Biochemist: An arginine on a loop of the target, PqqA binding protein, meets glutamates from the third helix of a 63-residue minibinder.

The target sequence is: MRCALVPARRALLCLCVAGHDPAGRLRAGNRRVTTESAVPAFRRGAKFRFDAVRDAWVLLAPEKLFMPDEIAVEILKLIDGTRSIDAIVDDLAARFEAPRDMIATDVVAALEDLATRGTLTLAEPS

The starting binder is: SVVDFVLDNIQKLNDPEIRREAKEKIRKELSIEEARELKGYAKVLPQIPDWVREEVEEKLRSS

How do the two fit together?

Structural biologist: That arginine is R44. The binder's third helix also lies along target residues L60 to L65, while its first helix meets the target strand carrying K47 and R49. Every structure and binding outcome here is predicted, and none is measured. Each candidate is compared with the parent, the best design so far.

Biochemist: Binder E33 packs against target R44 and forms a salt bridge with it. What does E33->R do?

Structural biologist: That candidate is expected to be a far weaker binder. No reliable docking emerges, probably because an attraction becomes a repulsion between arginines.

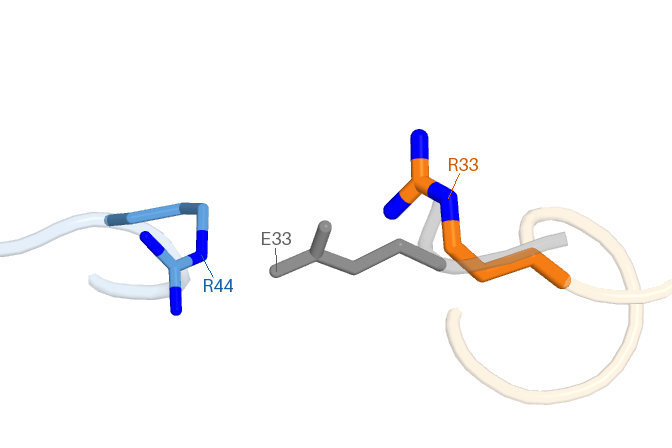
Binder edit E33->R beside target R44, with the old side chain gray, the new one orange and target residues blue. Only one of the repeated predictions is pictured each time, with dashes for its possible hydrogen bonds; the text goes by what most predictions agree on, which may be fewer bonds.

Biochemist: Binder E37 also pairs with target R44, and touches G45 and P62. What about E37->L?

Structural biologist: Predicted binding is about the same, so the parent stays. Leucine touches only target G45, which suggests that this salt bridge is dispensable, or that nonpolar contact makes up for it.

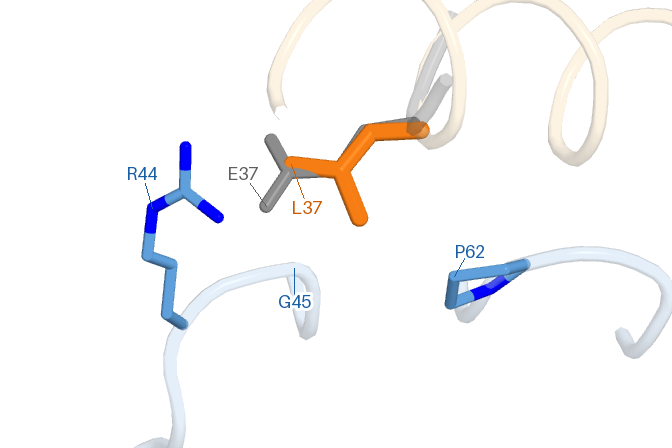
Binder edit E37->L with target R44, G45 and P62.

Biochemist: Binder V44 rests against target E63, K64 and L65. How does V44->N fare?

Structural biologist: It is expected to be a much weaker binder, with no dependable placement on the target. A polar amide is probably a poor substitute for valine's compact, nonpolar surface.

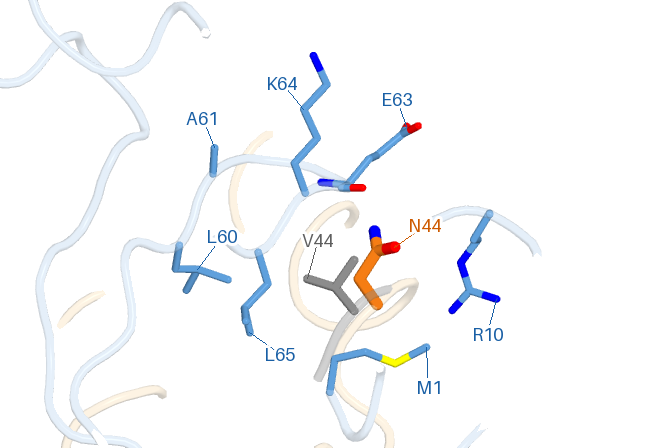
Binder edit V44->N overlaid on the parent's pose, near target E63, K64 and L65.

Biochemist: Binder Y41 hydrogen-bonds to the backbone of target G45 and lies against G45, L60, A61 and P62. Suppose Y41->L comes with V44->T, at the valine beside target L65?

Structural biologist: Expect a far weaker binder. The model cannot settle on a complex. Leucine lacks the ring and hydroxyl, and threonine adds polarity to a packed position, so either could be responsible.

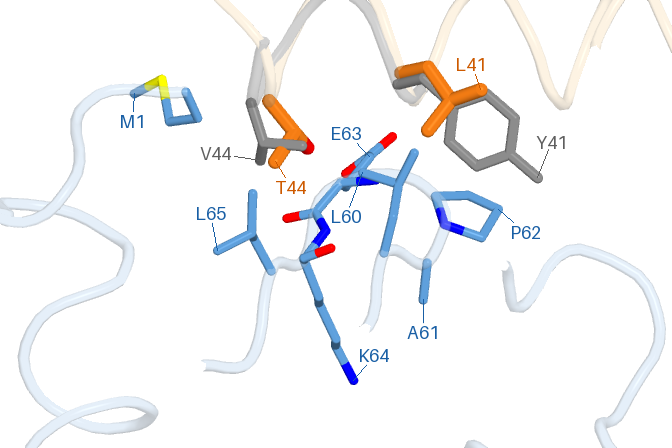
Binder edits Y41->L and V44->T overlaid on the parent's pose, near target L60 to L65.

Biochemist: Back at the binder glutamate beside target R44 and P62, what happens with E37->K?

Structural biologist: This one is expected to bind much more weakly, and its position is uncertain. Since leucine is tolerated, the likely trouble is a positive charge near target R44, more than the missing acid.

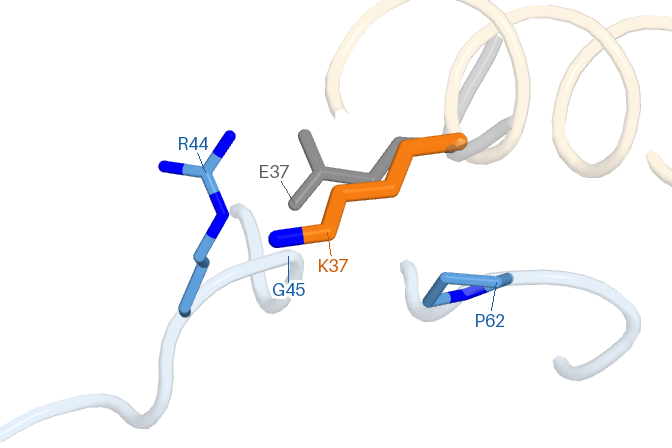
Binder edit E37->K overlaid on the parent's pose, with target R44, G45 and P62.

Biochemist: Binder G40 shares a backbone-to-backbone hydrogen bond with target E63. And G40->R?

Structural biologist: A far weaker binder is the prediction, with no convincing docked arrangement. Glycine presumably lets the backbones approach closely, leaving little room for arginine.

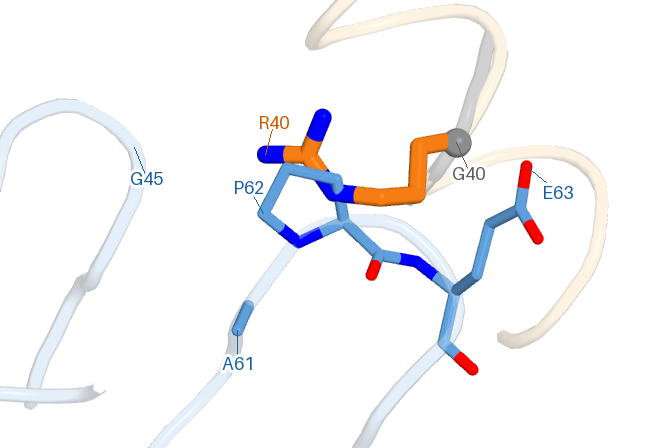
Binder edit G40->R overlaid on the parent's pose, near target A61, P62 and E63.

Biochemist: Binder L7 touches target K47, R49 and L60, with a backbone hydrogen bond to R49. Binder P46, in a loop, has no consistent contact. What of L7->W with P46->F?

Structural biologist: Together they are expected to make a much weaker binder, and no trustworthy interface appears. Tryptophan may crowd the target strand, or losing proline may reshape the binder loop. This candidate cannot separate the two.

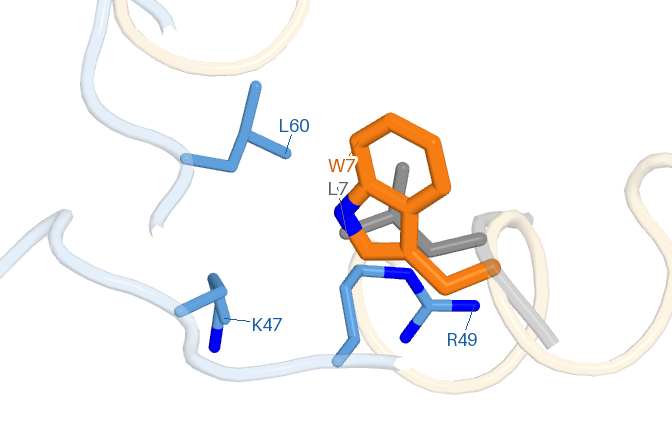
Binder edit L7->W overlaid on the parent's pose, with target K47, R49 and L60.

Biochemist: E37->Q turns the binder acid that pairs with target R44 into an amide. What follows?

Structural biologist: The candidate is expected to be a far weaker binder, without a reliable placement. The contacts don't explain this, since leucine is also uncharged and is tolerated.

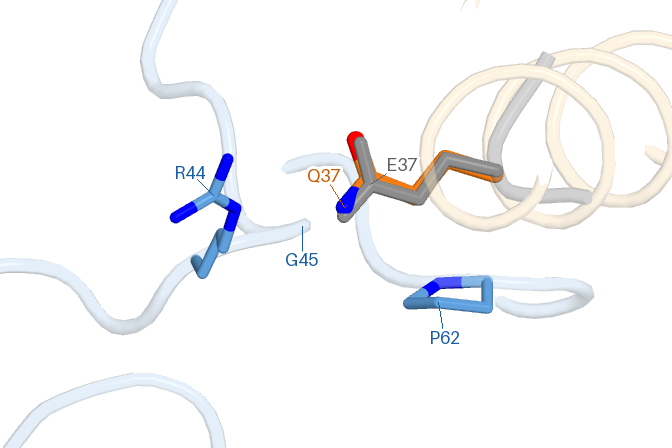
Binder edit E37->Q with target R44, G45 and P62.

Biochemist: And G40->M, where the binder backbone meets that of target E63?

Structural biologist: Much weaker binding is expected, and the docking is unresolved. Neutral methionine fares like arginine, which points to bulk as the likely problem.

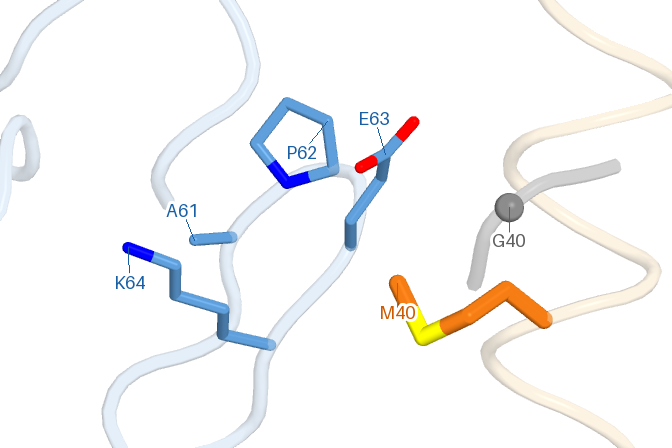
Binder edit G40->M with target A61, P62, E63 and K64.

Biochemist: Binder K43 lies against target E63 and forms a salt bridge with it. What if K43->Y accompanies E37->D, shortening the acid beside target R44?

Structural biologist: This candidate is expected to be a stronger binder and becomes the parent, carrying both edits forward. Binder D37 touches target P62, and binder Y43 rests on target E63, with neither forming a salt bridge in this model. The shorter acid may fit better, or the ring may offer a broader packing surface, but neither edit can be credited alone.

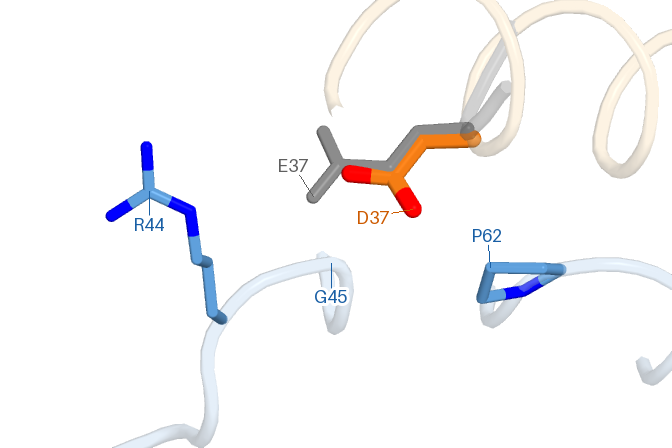
Binder edit E37->D with target R44, G45 and P62.

Biochemist: With binder D37 now against target P62, what does D37->Y give?

Structural biologist: It gives what is expected to be a far weaker binder. No clear bound arrangement remains, perhaps because the ring is too large for a spot that accepts aspartate, glutamate or leucine.

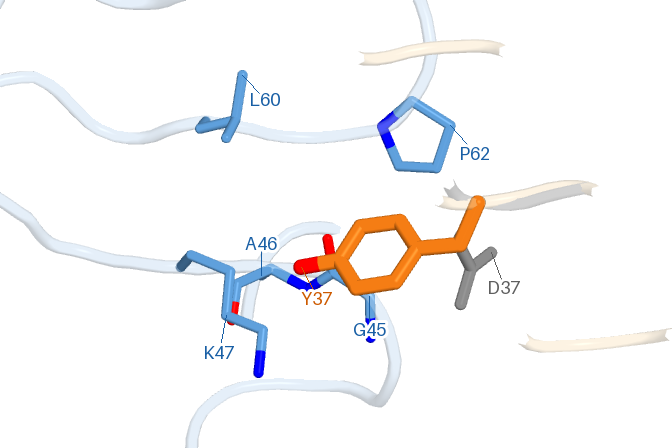
Binder edit D37->Y overlaid on the parent's pose, near target G45, K47 and P62.

Biochemist: Binder E34, on the third helix, has no lasting contact with the target. Does E34->D matter?

Structural biologist: A stronger binder is expected, and the edit joins the parent. Binder D34 forms a salt bridge with target R44. The charge is unchanged, so the shorter side chain probably positions it better.

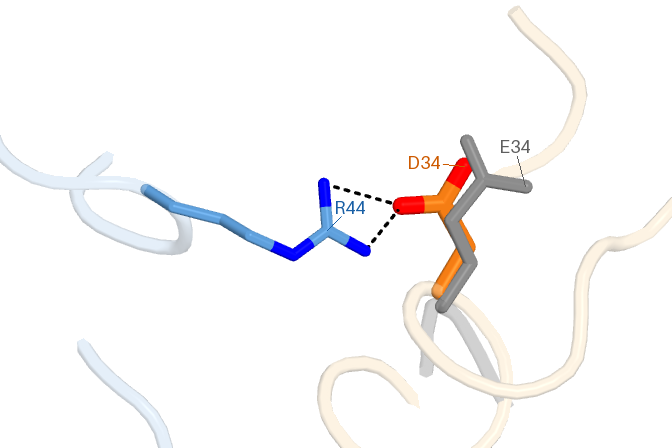
Binder edit E34->D with target R44.

Biochemist: In the binder loop, Q47 hydrogen-bonds to target D51 and touches V53. What about Q47->E?

Structural biologist: It is expected to be a stronger binder, and becomes the new parent. Binder E47 stays against target V53 and exchanges the hydrogen bond for a salt bridge with target R54, plausibly the source of the gain. Elsewhere, binder V3 picks up target K47 and binder Q11 picks up target V53, while binder L7 loses its backbone hydrogen bond to target R49.

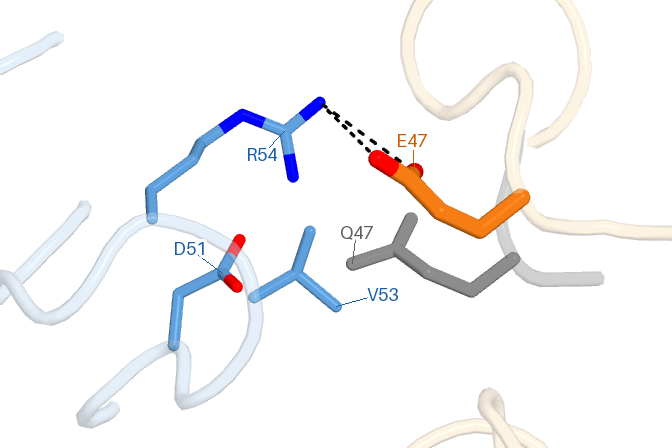
Binder edit Q47->E with target D51, V53 and R54.

Biochemist: Binder D8 pairs with target R49, as binder E47 does with target R54. How do D8->E and E47->L fare together?

Structural biologist: The pair is expected to yield a much weaker binder. Binder E8 finds no steady partner, and binder L47 keeps only target V53. Binder L7 regains its backbone hydrogen bond, but binder Q11 leaves target V53. The lost salt bridges are the likely cost, in unknown shares.

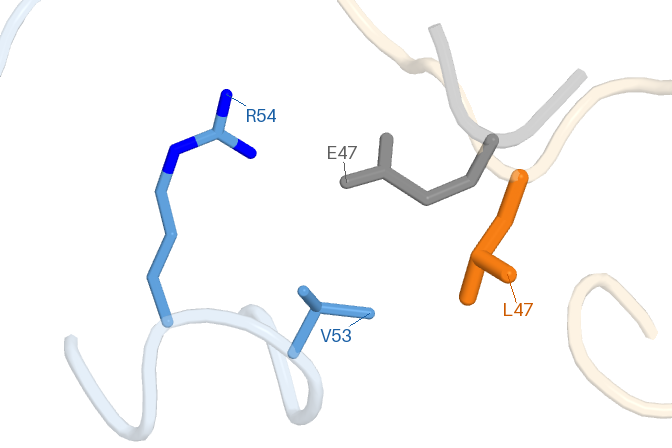
Binder edit E47->L with target V53 and R54.

Biochemist: Consider D8->W with E33->D, at the binder acids paired with target R49 and R44, respectively.

Structural biologist: That is expected to be a far weaker binder. Each new side chain only grazes its arginine. Binder L7, D34 and D37 lose target K47, R44 and P62, respectively. Binder V44 gains a backbone hydrogen bond to target R54, but binder E47 ends up near the like-charged target D51. The interface seems to shift once those salt bridges go, though either edit could drive that.

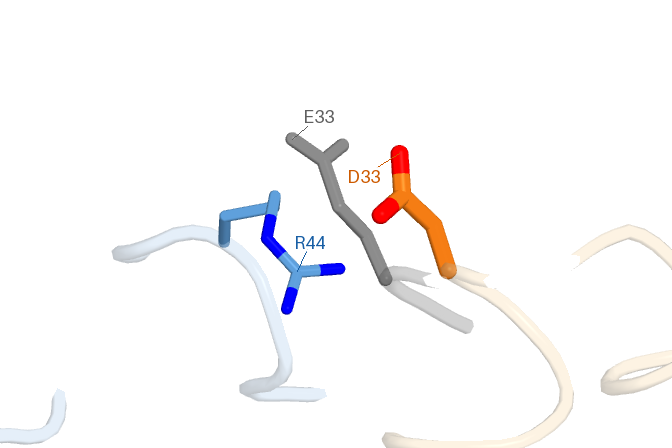
Binder edit E33->D with target R44.

Biochemist: What about D8->K, facing target R49, with Y41->S, at the ring lying across target G45 and L60 to P62?

Structural biologist: The expectation is a much weaker binder, with no credible docking. Lysine may repel target R49, and serine gives up the ring's packing surface. Either might be enough.

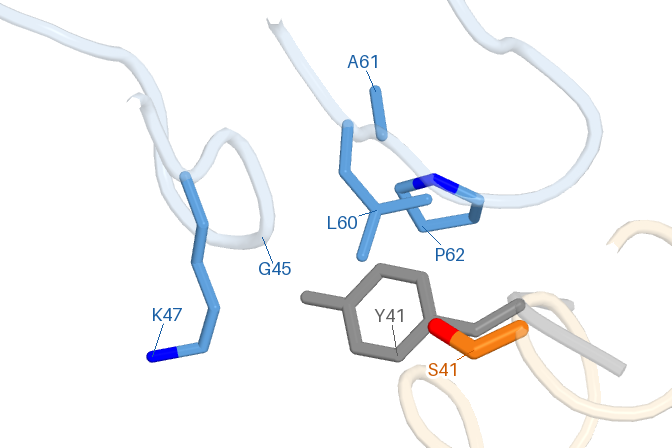
Binder edit Y41->S overlaid on the parent's pose, near target G45, L60, A61 and P62.

Biochemist: In the loop, binder L45 touches target L60, and binder E47 meets target V53 and R54. What comes of L45->K with E47->Y?

Structural biologist: Binding is expected to be far weaker. Binder K45 keeps target L60 and forms a salt bridge with target D51, and binder D4 gains one with target R49. Binder Y47 keeps target V53 but loses R54. That loss, or the cost of putting a charge against target L60, may outweigh the new pairings.

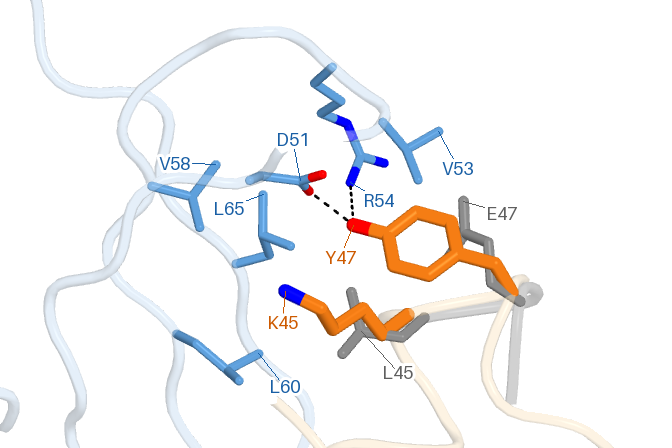
Binder edits L45->K and E47->Y with target D51, V53, R54 and L60.

Biochemist: And Y41->D with V44->Y, at the binder residues that together cover target G45 and L60 to L65?

Structural biologist: This candidate is expected to be a much weaker binder, and it cannot be placed with confidence. Aspartate puts a charge where a ring packs, and tyrosine may overfill the valine's space, though their effects are not separable.

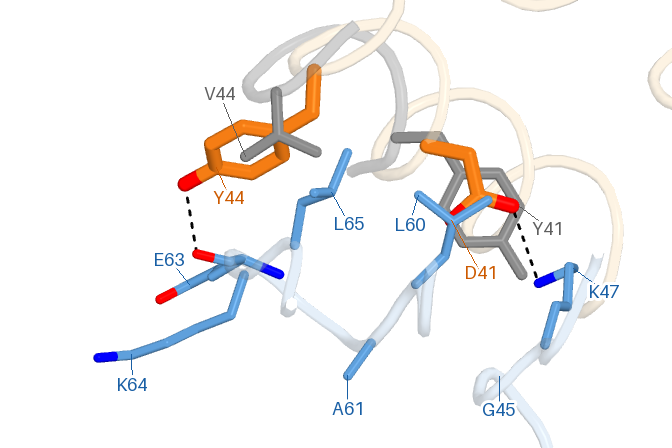
Binder edits Y41->D and V44->Y with target G45, L60, A61, E63, K64 and L65.

Biochemist: Which design is best overall?

Structural biologist: The one carrying E34->D, E37->D, K43->Y and Q47->E. It is expected to be a far stronger binder than the starting design. Its interface is confidently predicted, and in this model binder D37 also forms a salt bridge with target R44.

Its sequence is: SVVDFVLDNIQKLNDPEIRREAKEKIRKELSIEDARDLKGYAYVLPEIPDWVREEVEEKLRSS

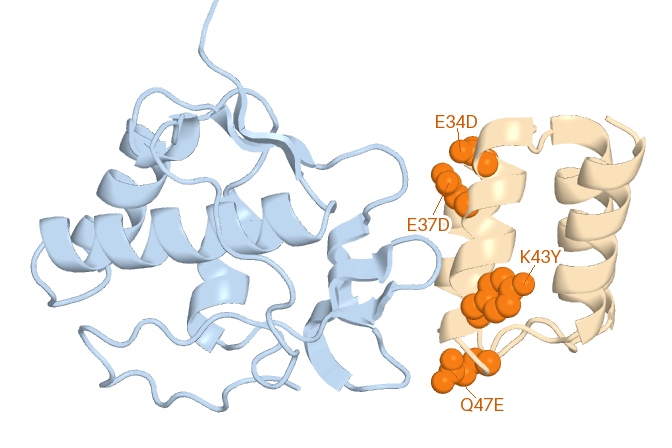
The whole final complex, with the target pale blue, the binder pale orange and side chains that differ from the start as orange spheres.

Biochemist: So what does this target want from a binder?

Structural biologist: The predictions favor well-placed acids around a closely packed center. Binder E33, D34 and D37 gather around target R44, while binder D4, D8 and E47 meet target K47, R49 and R54, respectively. Reach seems to matter along with charge, since aspartate is favored over glutamate at binder position 34.

In the center, they favor binder G40 for a close backbone approach, Y41 for its ring and hydrogen bond, and V44 for compact nonpolar packing. Binder L7 and L45 cover target L60, and binder Y43 lies on target E63, although the evidence for these and for Y41 comes only from paired edits.

They disfavor positive charge facing target R44, bulk at binder position 40, glutamine or tyrosine at 37, and asparagine at 44. An added salt bridge is no guarantee of stronger predicted binding when it comes with the loss of an established contact.